Mutations of an antibody Fv against an ASCH domain-containing protein

The target is an ASCH domain-containing protein from Hyphomicrobiales, or possibly one domain of it: MATVDTFFIQPFRTHRKRLVPGQRVLAKTKHHALRDGERLGRTAEGLAVIHVSADDETGEVSALDVLARHGLIPEEFEEQIRAL

The starting design is an antibody Fv: VH: QVQLVQSGAEVKKPGASVKVSCKASGYTFTDDNIHWVRQAPGQGLEWVGWINPGVGQTFYAQKFRGRVTMTRDTSISTAYMELSRLRSDDTAVYYCAREIGSEYSWSSWLDPWGRGTLVTVSS VL: QAVLTQPPSVSGAPGQRVTISCTGSSSFNLRRKDVHWYQQLPGTAPKLLIYENNKRPSGVPDRFSGSKSGTSASLAITGLQAEDEADYYCQSSSWLTQRTVFGGGTQLTVL

Predicted complex (target, then binder):
């Protein structure tokens, strides 16, 4: 089993009075994720920049770091982060 | 109406490669991921991976990493899956399917599916 | 081997009710994840049957229903008909890791 690291930008948007995830943007490096997250965060309703280490086969998360938060962040997201 | 039209059946020898196509219509091709799922004769569904056709990013199941390559051509709204170093146990129907993201439940499902492409690997 | 566990087969007589379970594992827990269901008629591609645990797409009869409780999901088929004879798959995904997983499938036989 191998652990893989993924960096991504996760936008959130309001739909029918709930904050829901939008289409994420993968980043090649931590630096790209932070740079692009800062830029997109200035105009996003909500956005998080995330680093996940997970088992390559099963998807089991071994480490998670929220590198940045911008705007509105759903409680559902925060609950998932706390439950890890 | 949303459709995914796949290329025709292929017969290959062990060690060869195959490239299956999946042409999308009825929606904005770059908006939704395309998944590839295979099914060996008499067996269940096996997830191969996905491609984001907007940016070209891919994610492959571990079993296929190193042998599968997913690409797309946005000018003709077509996704591709190439599997190399074929073995007899790669004989399967290969499906493409459009990912639908949940706006309420934080999950995704697949709708619609292509009709499948039979790939037969025999010596 | 499938990440989600389904019974390999179930059977019922016409008009009866059958259920098909879908259970996660320690490596893929269903507690905070939705489950979707597909019907695969012989010789055809899978077709979406239930999404987001219990929702039916347009054109799926209401005798098909889904439910989810904790780490287990269930597909119920009432008023069983001959054309329901098919394979049924559950599917889930991890929002966080963007992985998609399937159950091993259940062959439904109508007696």
């Amino acid at each position: 089993m191998a652990t893989v690291d993924t960096f991504f930008i996760q936008p959130f948007r309001t739909h029918r009075k709930r904050l829901v995830p939008g289409q994420r943007v993968l980043a090649k490096t931590k630096h790209h994720a932070l740079r692009d997250g800062e830029r997109l965060g200035r105009t996003a309703e909500g956005l998080a920049v995330i680093h996940v280490s997970a088992d390559d086969e099963t998807g089991e998360v071994s480490a998670l770091d929220v590198l940045a938060r911008h705007g509105l962040i759903p409680e559902e997201f925060e609950e998932q982060i706390r439950a890890l | 109406q949303v459709q995914l039209v796949q290329s025709g059946a292929e017969v290959k020898k062990p060690g060869a490669s195959v490239k299956v196509s999946c042409k999308a219509s009825g929606y904005t091709f770059t908006d939704d991921n395309i998944h590839w799922v295979r099914q060996a004769p008499g067996q269940g569904l096996e997830w191969v991976g996905w491609i984001n056709p907007g940016v070209g990013q891919t994610f492959y199941a571990q079993k296929f990493r190193g042998r599968v390559t997913m690409t797309r051509d946005t000018s003709i709204s077509t996704a591709y899956m190439e599997l190399s170093r074929l073995r007899s146990d790669d004989t399967a129907v290969y499906y493409c399917a459009r990912e639908i993201g949940s706006e309420y439940s934080w999950s995704s499902w697949l709708d619609p599916w292509g009709r499948g492409t039979l790939v037969t690997v025999s010596s | 081997q499938a990440v989600l566990t389904q019974p390999p087969s179930v059977s019922g007589a016409p008009g009866q009710r059958v259920t098909i379970s879908c259970t996660g594992s320690s490596s893929f827990n269903l507690r905070r994840k939705d489950v979707h269901w597909y019907q695969q008629l012989p010789g055809t591609a899978p077709k979406l049957l239930i999404y987001e645990n219990n929702k039916r797409p347009s054109g799926v009869p209401d005798r098909f229903s889904g439910s989810k409780s904790g780490t287990s999901a269930s597909l119920a088929i009432t008023g069983l008909q001959a054309e329901d004879e098919a394979d049924y798959y559950c599917q889930s995904s991890s929002w966080l890791t963007q992985r998609t997983v399937f159950g091993g499938g259940t062959q439904l036989t109508v007696l």

The site spans target strands carrying F8, F12, P21, V52 and L64, a helix carrying F77, and loops carrying R24, L26 and D56. In the starting design, VH W106 and VL W95 and L96 lie against its hydrophobic residues, while VH Q57 and VL Q98 and R99 make polar contacts with the loops. Numbering is sequential along each chain, and residues without a VH or VL label belong to the target.

All structures and effects on binding described here are computed, not measured. Each variant is made from the current lead, initially the starting design, and compared with it.

1. The variant with T to I at VL position 97 shows no appreciable change in predicted affinity. The threonine, in CDR-L3, only brushes target V52, A54, G59 and V61, whereas isoleucine rests against L84. The new hydrophobic contact brings no evident benefit, and the mutation is not kept.

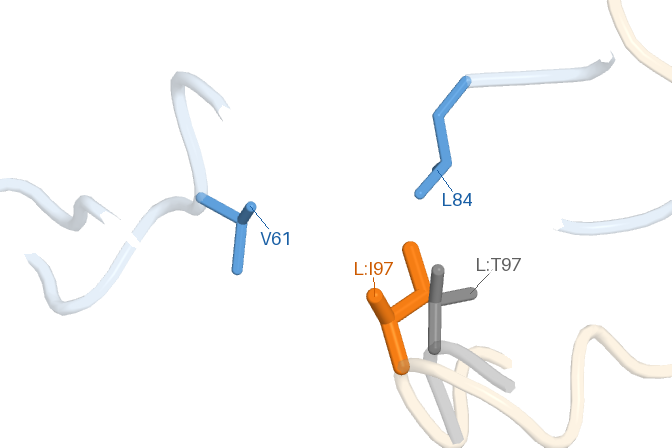
T to I at VL position 97 near target V61 and L84, with the old binder laid onto the new pose (old side chain gray, new orange, target residues blue). Here and below, any dashes link polar atoms that lie close in one sampled model; the description keeps to bonds found in a majority of the models.

2. Binding after R to Q at VL position 99 is predicted to be weaker. This CDR-L3 arginine forms a salt bridge with target D56 and a hydrogen bond to its backbone. With glutamine, the Fv cannot be placed reliably on the target. Glutamine can donate hydrogen bonds but is shorter and neutral, which suggests that reach and charge matter. Arginine stays.

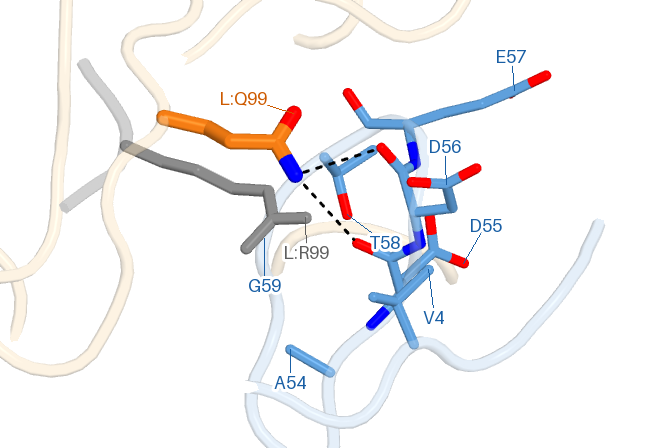
R to Q at VL position 99, with the target stretch from A54 to G59.

3. In silico, W to V at VH position 106 should lower affinity for the target. The CDR-H3 tryptophan spreads over target F12, P21, P74, E76 and F77, and the variant has no well-defined binding mode. A short, β-branched valine probably cannot reach enough of this largely hydrophobic patch. The current lead stands.

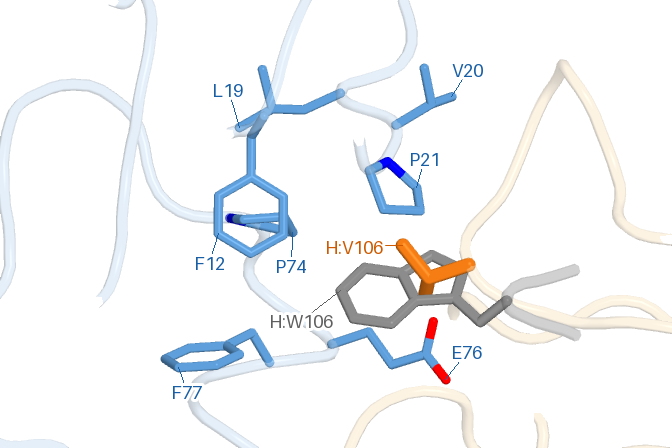
W to V at VH position 106, with target F12, P21, P74, E76 and F77.

4. Combining T to N at VH position 30 with Q to Y at VL position 98 gives a predicted loss in affinity. The CDR-H1 threonine grazes target Q23, while the CDR-L3 glutamine lies against R24 and hydrogen-bonds to it. The variant's placement is uncertain, and neither mutation is tested alone, so the cause remains open. Both are dropped.

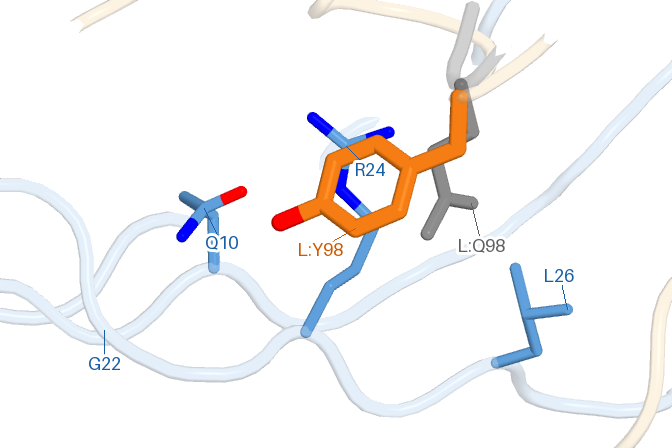
Q to Y at VL position 98, with target Q10, G22, R24 and L26.

5. Modelled binding after N to H at VH position 52 is about the same. The CDR-H2 asparagine makes marginal contact with target Q23 and R24, and histidine finds no consistent partner, although VH E103 now meets Q23. Little seems to be lost or gained, and asparagine is retained.

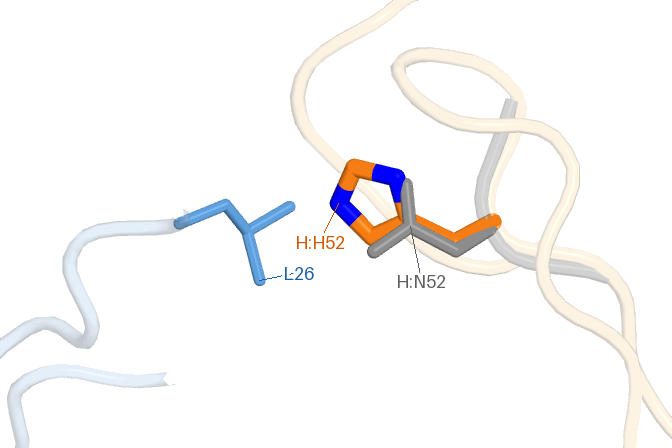
N to H at VH position 52 near target L26, with the old binder laid onto the new pose.

6. T to P at VL position 97 is expected to lower affinity. The threonine's light contacts around target V52 and V61 offer little to lose, yet the proline variant yields no dependable complex. Since isoleucine is tolerated, the likely cause is the backbone: proline restricts it and removes an amide hydrogen, which may distort CDR-L3. The mutation is set aside.

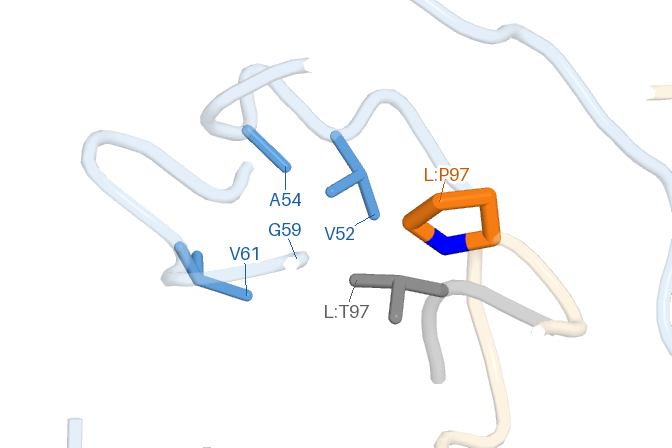
T to P at VL position 97, laid onto the earlier design's pose, with target V52, A54, G59 and V61.

7. The variant with T to M at VL position 97 and Q to W at VL position 98 shows little change in computed affinity. Methionine settles against target V52 and V61, which threonine only skims. Tryptophan covers F8, R24 and L26 but gives up the glutamine's hydrogen bond to R24. Added packing may simply offset the lost bond, and neither mutation is kept.

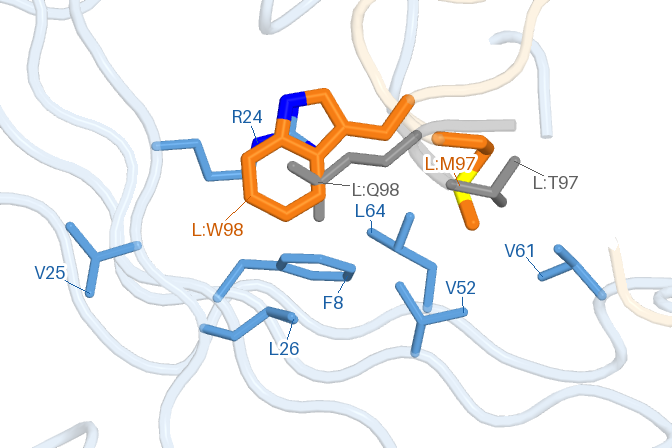
T to M at VL position 97 and Q to W at VL position 98, with target F8, R24, L26, V52 and V61.

8. Predicted binding after R to K at VL position 32 is essentially the same. The CDR-L1 arginine forms a salt bridge with target E79, while lysine keeps the charge but holds no lasting contact. This ion pair apparently contributes little, and the current lead is unchanged.

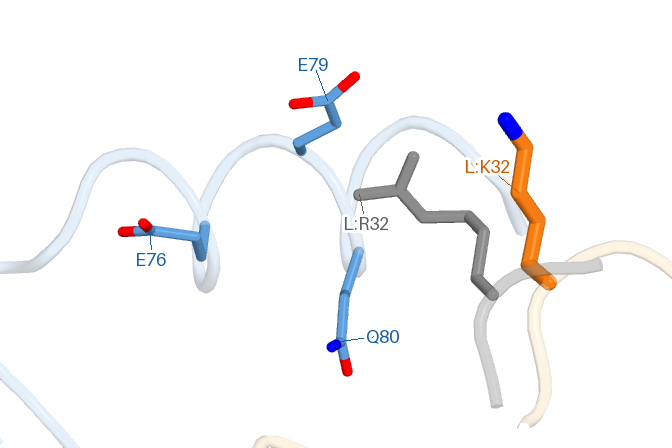
R to K at VL position 32, with target E76, E79 and Q80.

9. In silico, L to E at VL position 96 should raise affinity greatly. The CDR-L3 leucine sits against target V52, L64 and L84, with its backbone hydrogen-bonded to R24. Glutamate only skirts that hydrophobic surface, and the Fv shifts. The backbone of VH E103 gains a hydrogen bond to target R18, VL W95 moves from Q10 to F8, and VH W106 exchanges P74 and E76 for Q10. The glutamate's own contacts do not explain the gain, which may come from this repositioning. The variant becomes the current lead.

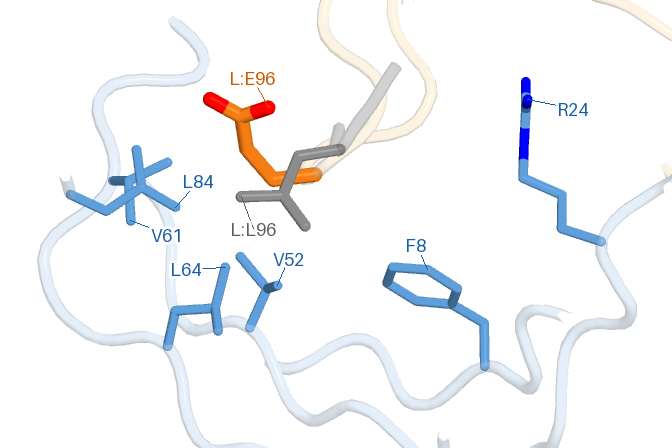
L to E at VL position 96, with target F8, R24, V52, V61, L64 and L84.

10. The variant with R to Y at VL position 99 shows a large predicted loss in affinity. In the current lead, arginine holds both the side chain and the backbone of target D56 and also contacts G59. Tyrosine leaves the complex poorly defined. As with glutamine, a neutral hydrogen-bond donor seems unable to replace the cation, so arginine remains.

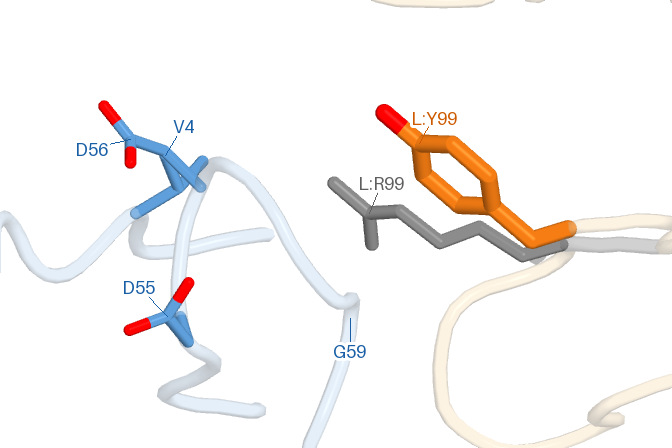
R to Y at VL position 99, with target V4, D55, D56 and G59.

11. Binding after Q to M at VH position 57 is computed to be much weaker. The CDR-H2 glutamine lies against target L26 and hydrogen-bonds to its backbone, whereas the variant cannot be positioned with confidence. Methionine is similar in size but lacks the amide, which points to the hydrogen bond as the important feature. Glutamine stays.

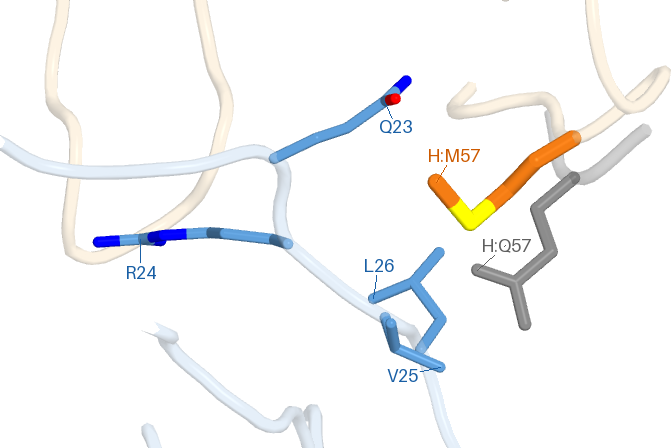
Q to M at VH position 57, with target Q23, R24, V25 and L26.

12. Together, D to H at VH position 32 and G to I at VH position 101 are expected to raise affinity. In CDR-H1, histidine grazes target Q23 just as aspartate does. In CDR-H3, isoleucine reaches P21, where glycine has no stable contact. Among other adjustments, the backbone of VH T30 gains a hydrogen bond to Q23 and VH E103 loses one to H15. Nonpolar contact with the proline ring is a plausible contributor, but the two mutations cannot be separated. Both enter the current lead.

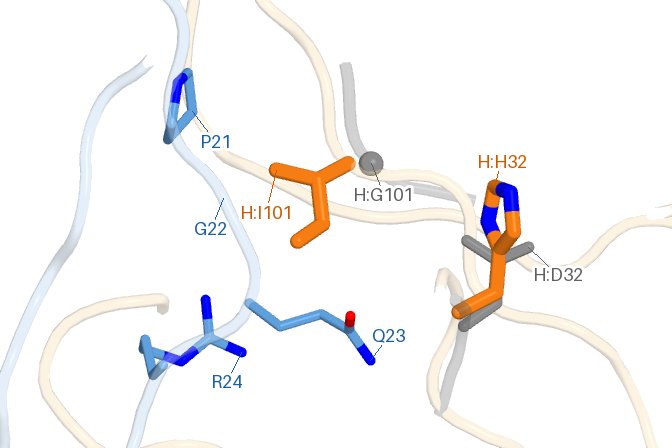
G to I at VH position 101 and D to H at VH position 32, with target P21, G22, Q23 and R24.

13. The variant with S to Q at VL position 27 shows no real change in modelled affinity. Either side chain at this CDR-L1 position rests on target T58, so the extra length appears to add nothing. Serine is retained.

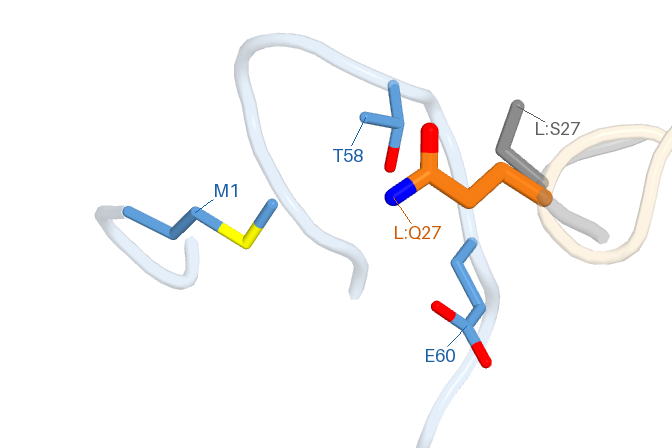
S to Q at VL position 27, with target M1, T58 and E60.

14. Binding after N to L at VH position 33 is predicted to be much the same. The CDR-H1 asparagine hydrogen-bonds to target Q23, whereas leucine just brushes R24. VH E99 gains a salt bridge with R24, while VH Q62 leaves E57 and VH I101 leaves P21. These changes may cancel, and the mutation is not kept.

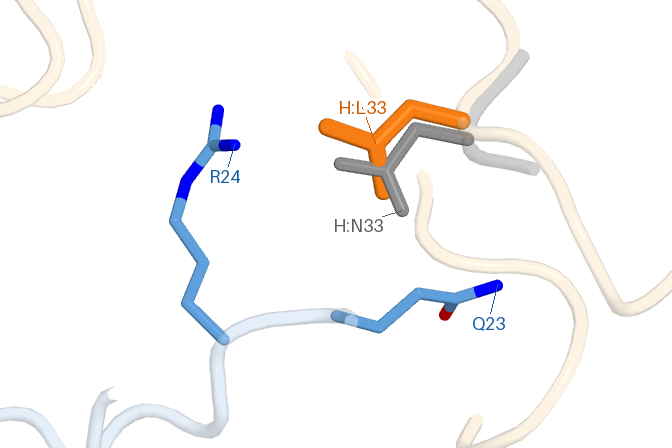
N to L at VH position 33, with target Q23 and R24.

15. In silico, W to L at VH position 106 should raise affinity. Leucine keeps the tryptophan's contacts with target P21 and F77, gives up F12 and P74, and adds Q10. VH I101 now reaches G22, and VL W95 trades packing against Q80 for L64 and I81. Leucine may be long enough to span the patch yet compact enough to let its neighbors settle. The shorter valine fares worse, though in the starting design, so that comparison is indirect. This variant becomes the current lead.

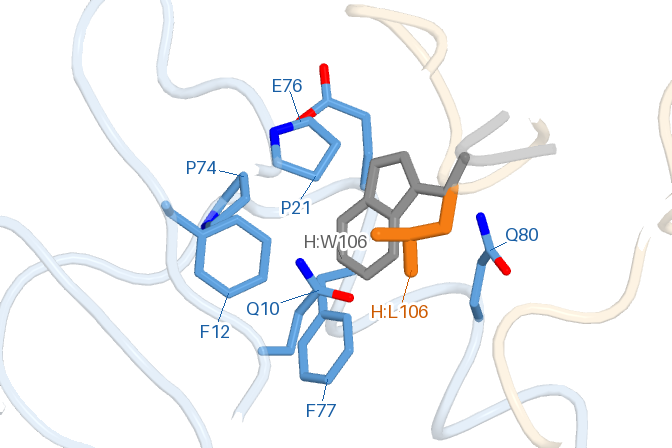
W to L at VH position 106, with target Q10, F12, P21, P74 and F77.

16. The variant with Q to F at VH position 57 shows a computed loss in affinity. Phenylalanine keeps the glutamine's contact with target V25 but loses L26 and the hydrogen bond to its backbone. VH I101, VL E96 and VL T97 also part from G22, L64 and G59, respectively. As with methionine, hydrophobic surface seems a poor substitute for the amide, and the current lead stands.

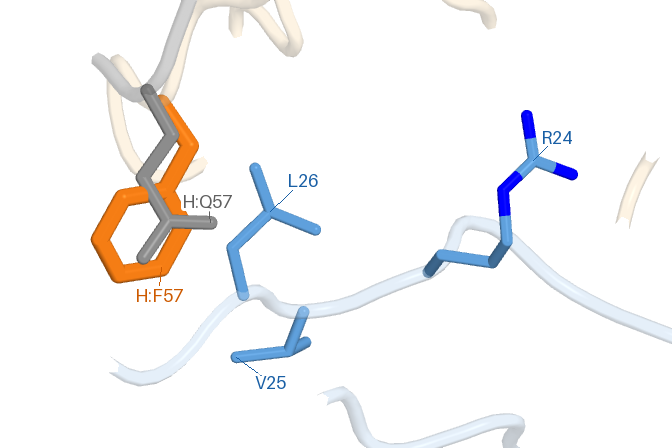
Q to F at VH position 57, with target R24, V25 and L26.

17. Modelled binding after W to F at VH position 50 is about the same. The CDR-H2 tryptophan leans on target L26, and the smaller ring makes no persistent contact. That interaction appears dispensable, perhaps because VH Q57 and VL Q98 also cover L26. Tryptophan is retained.

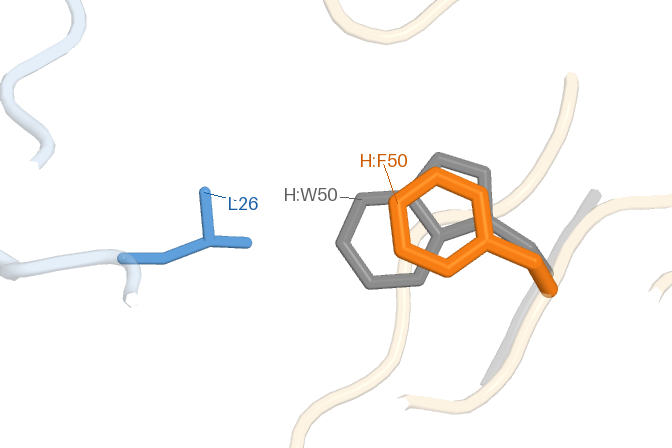
W to F at VH position 50, with target L26.

18. In silico, I to V at VH position 101 with W to F at VL position 95 should lower affinity sharply. Valine keeps target P21 but loses G22 and Q23. In CDR-L3, phenylalanine keeps F8 and F77 and adds Q10 and I50, but loses L64, I81 and the tryptophan's hydrogen bond to Q80. Neighboring contacts rearrange, including a new salt bridge from VH E99 to R24. The smaller side chains probably fit less fully, though either mutation or both could be responsible. Neither is kept.

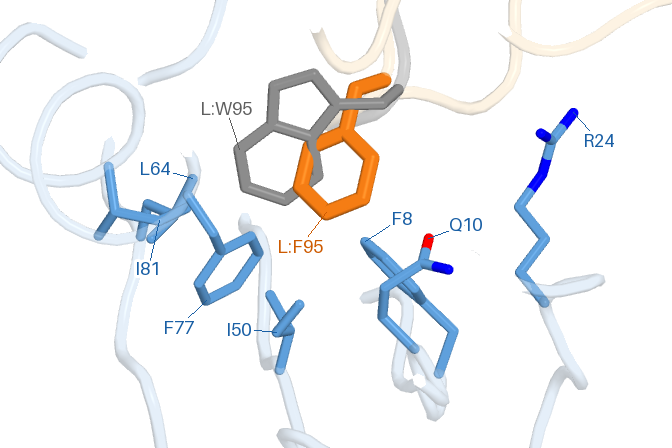
W to F at VL position 95, with target F8, Q10, I50, L64, F77 and I81.

The best design overall is variant 15, which is predicted to bind far more strongly than the starting design. It carries L to E at VL position 96, D to H at VH position 32, G to I at VH position 101 and W to L at VH position 106.

Its sequence is: VH: QVQLVQSGAEVKKPGASVKVSCKASGYTFTDHNIHWVRQAPGQGLEWVGWINPGVGQTFYAQKFRGRVTMTRDTSISTAYMELSRLRSDDTAVYYCAREIISEYSLSSWLDPWGRGTLVTVSS VL: QAVLTQPPSVSGAPGQRVTISCTGSSSFNLRRKDVHWYQQLPGTAPKLLIYENNKRPSGVPDRFSGSKSGTSASLAITGLQAEDEADYYCQSSSWETQRTVFGGGTQLTVL

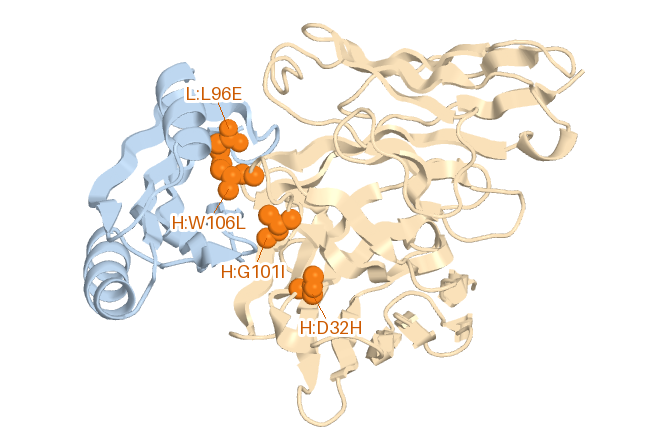
The whole final complex, with the target pale blue, the binder pale orange and the side chains that differ from the start as orange spheres.

Against this target, the predictions favor specific polar anchors alongside well-fitted hydrophobic packing. The anchors are arginine at VL position 99, paired with target D56, and glutamine at VH position 57, bonded to the backbone of L26. For packing, they favor leucine at VH position 106 against P21 and F77. On the evidence of paired mutations only, they also favor tryptophan at VL position 95 among F8, L64, F77 and I81, and isoleucine at VH position 101 against P21, accompanied by histidine at VH position 32. Glutamate is strongly preferred to leucine at VL position 96, apparently for the way the whole Fv then sits.

The substitutions tried at VL positions 27 and 32 and VH positions 33, 50 and 52 make little predicted difference. The predictions disfavor neutral replacements at VL position 99, hydrophobic ones at VH position 57, proline at VL position 97 and valine at VH position 106. They also count against pairing asparagine at VH position 30 with tyrosine at VL position 98, and against shrinking the side chains at VH position 101 and VL position 95 together.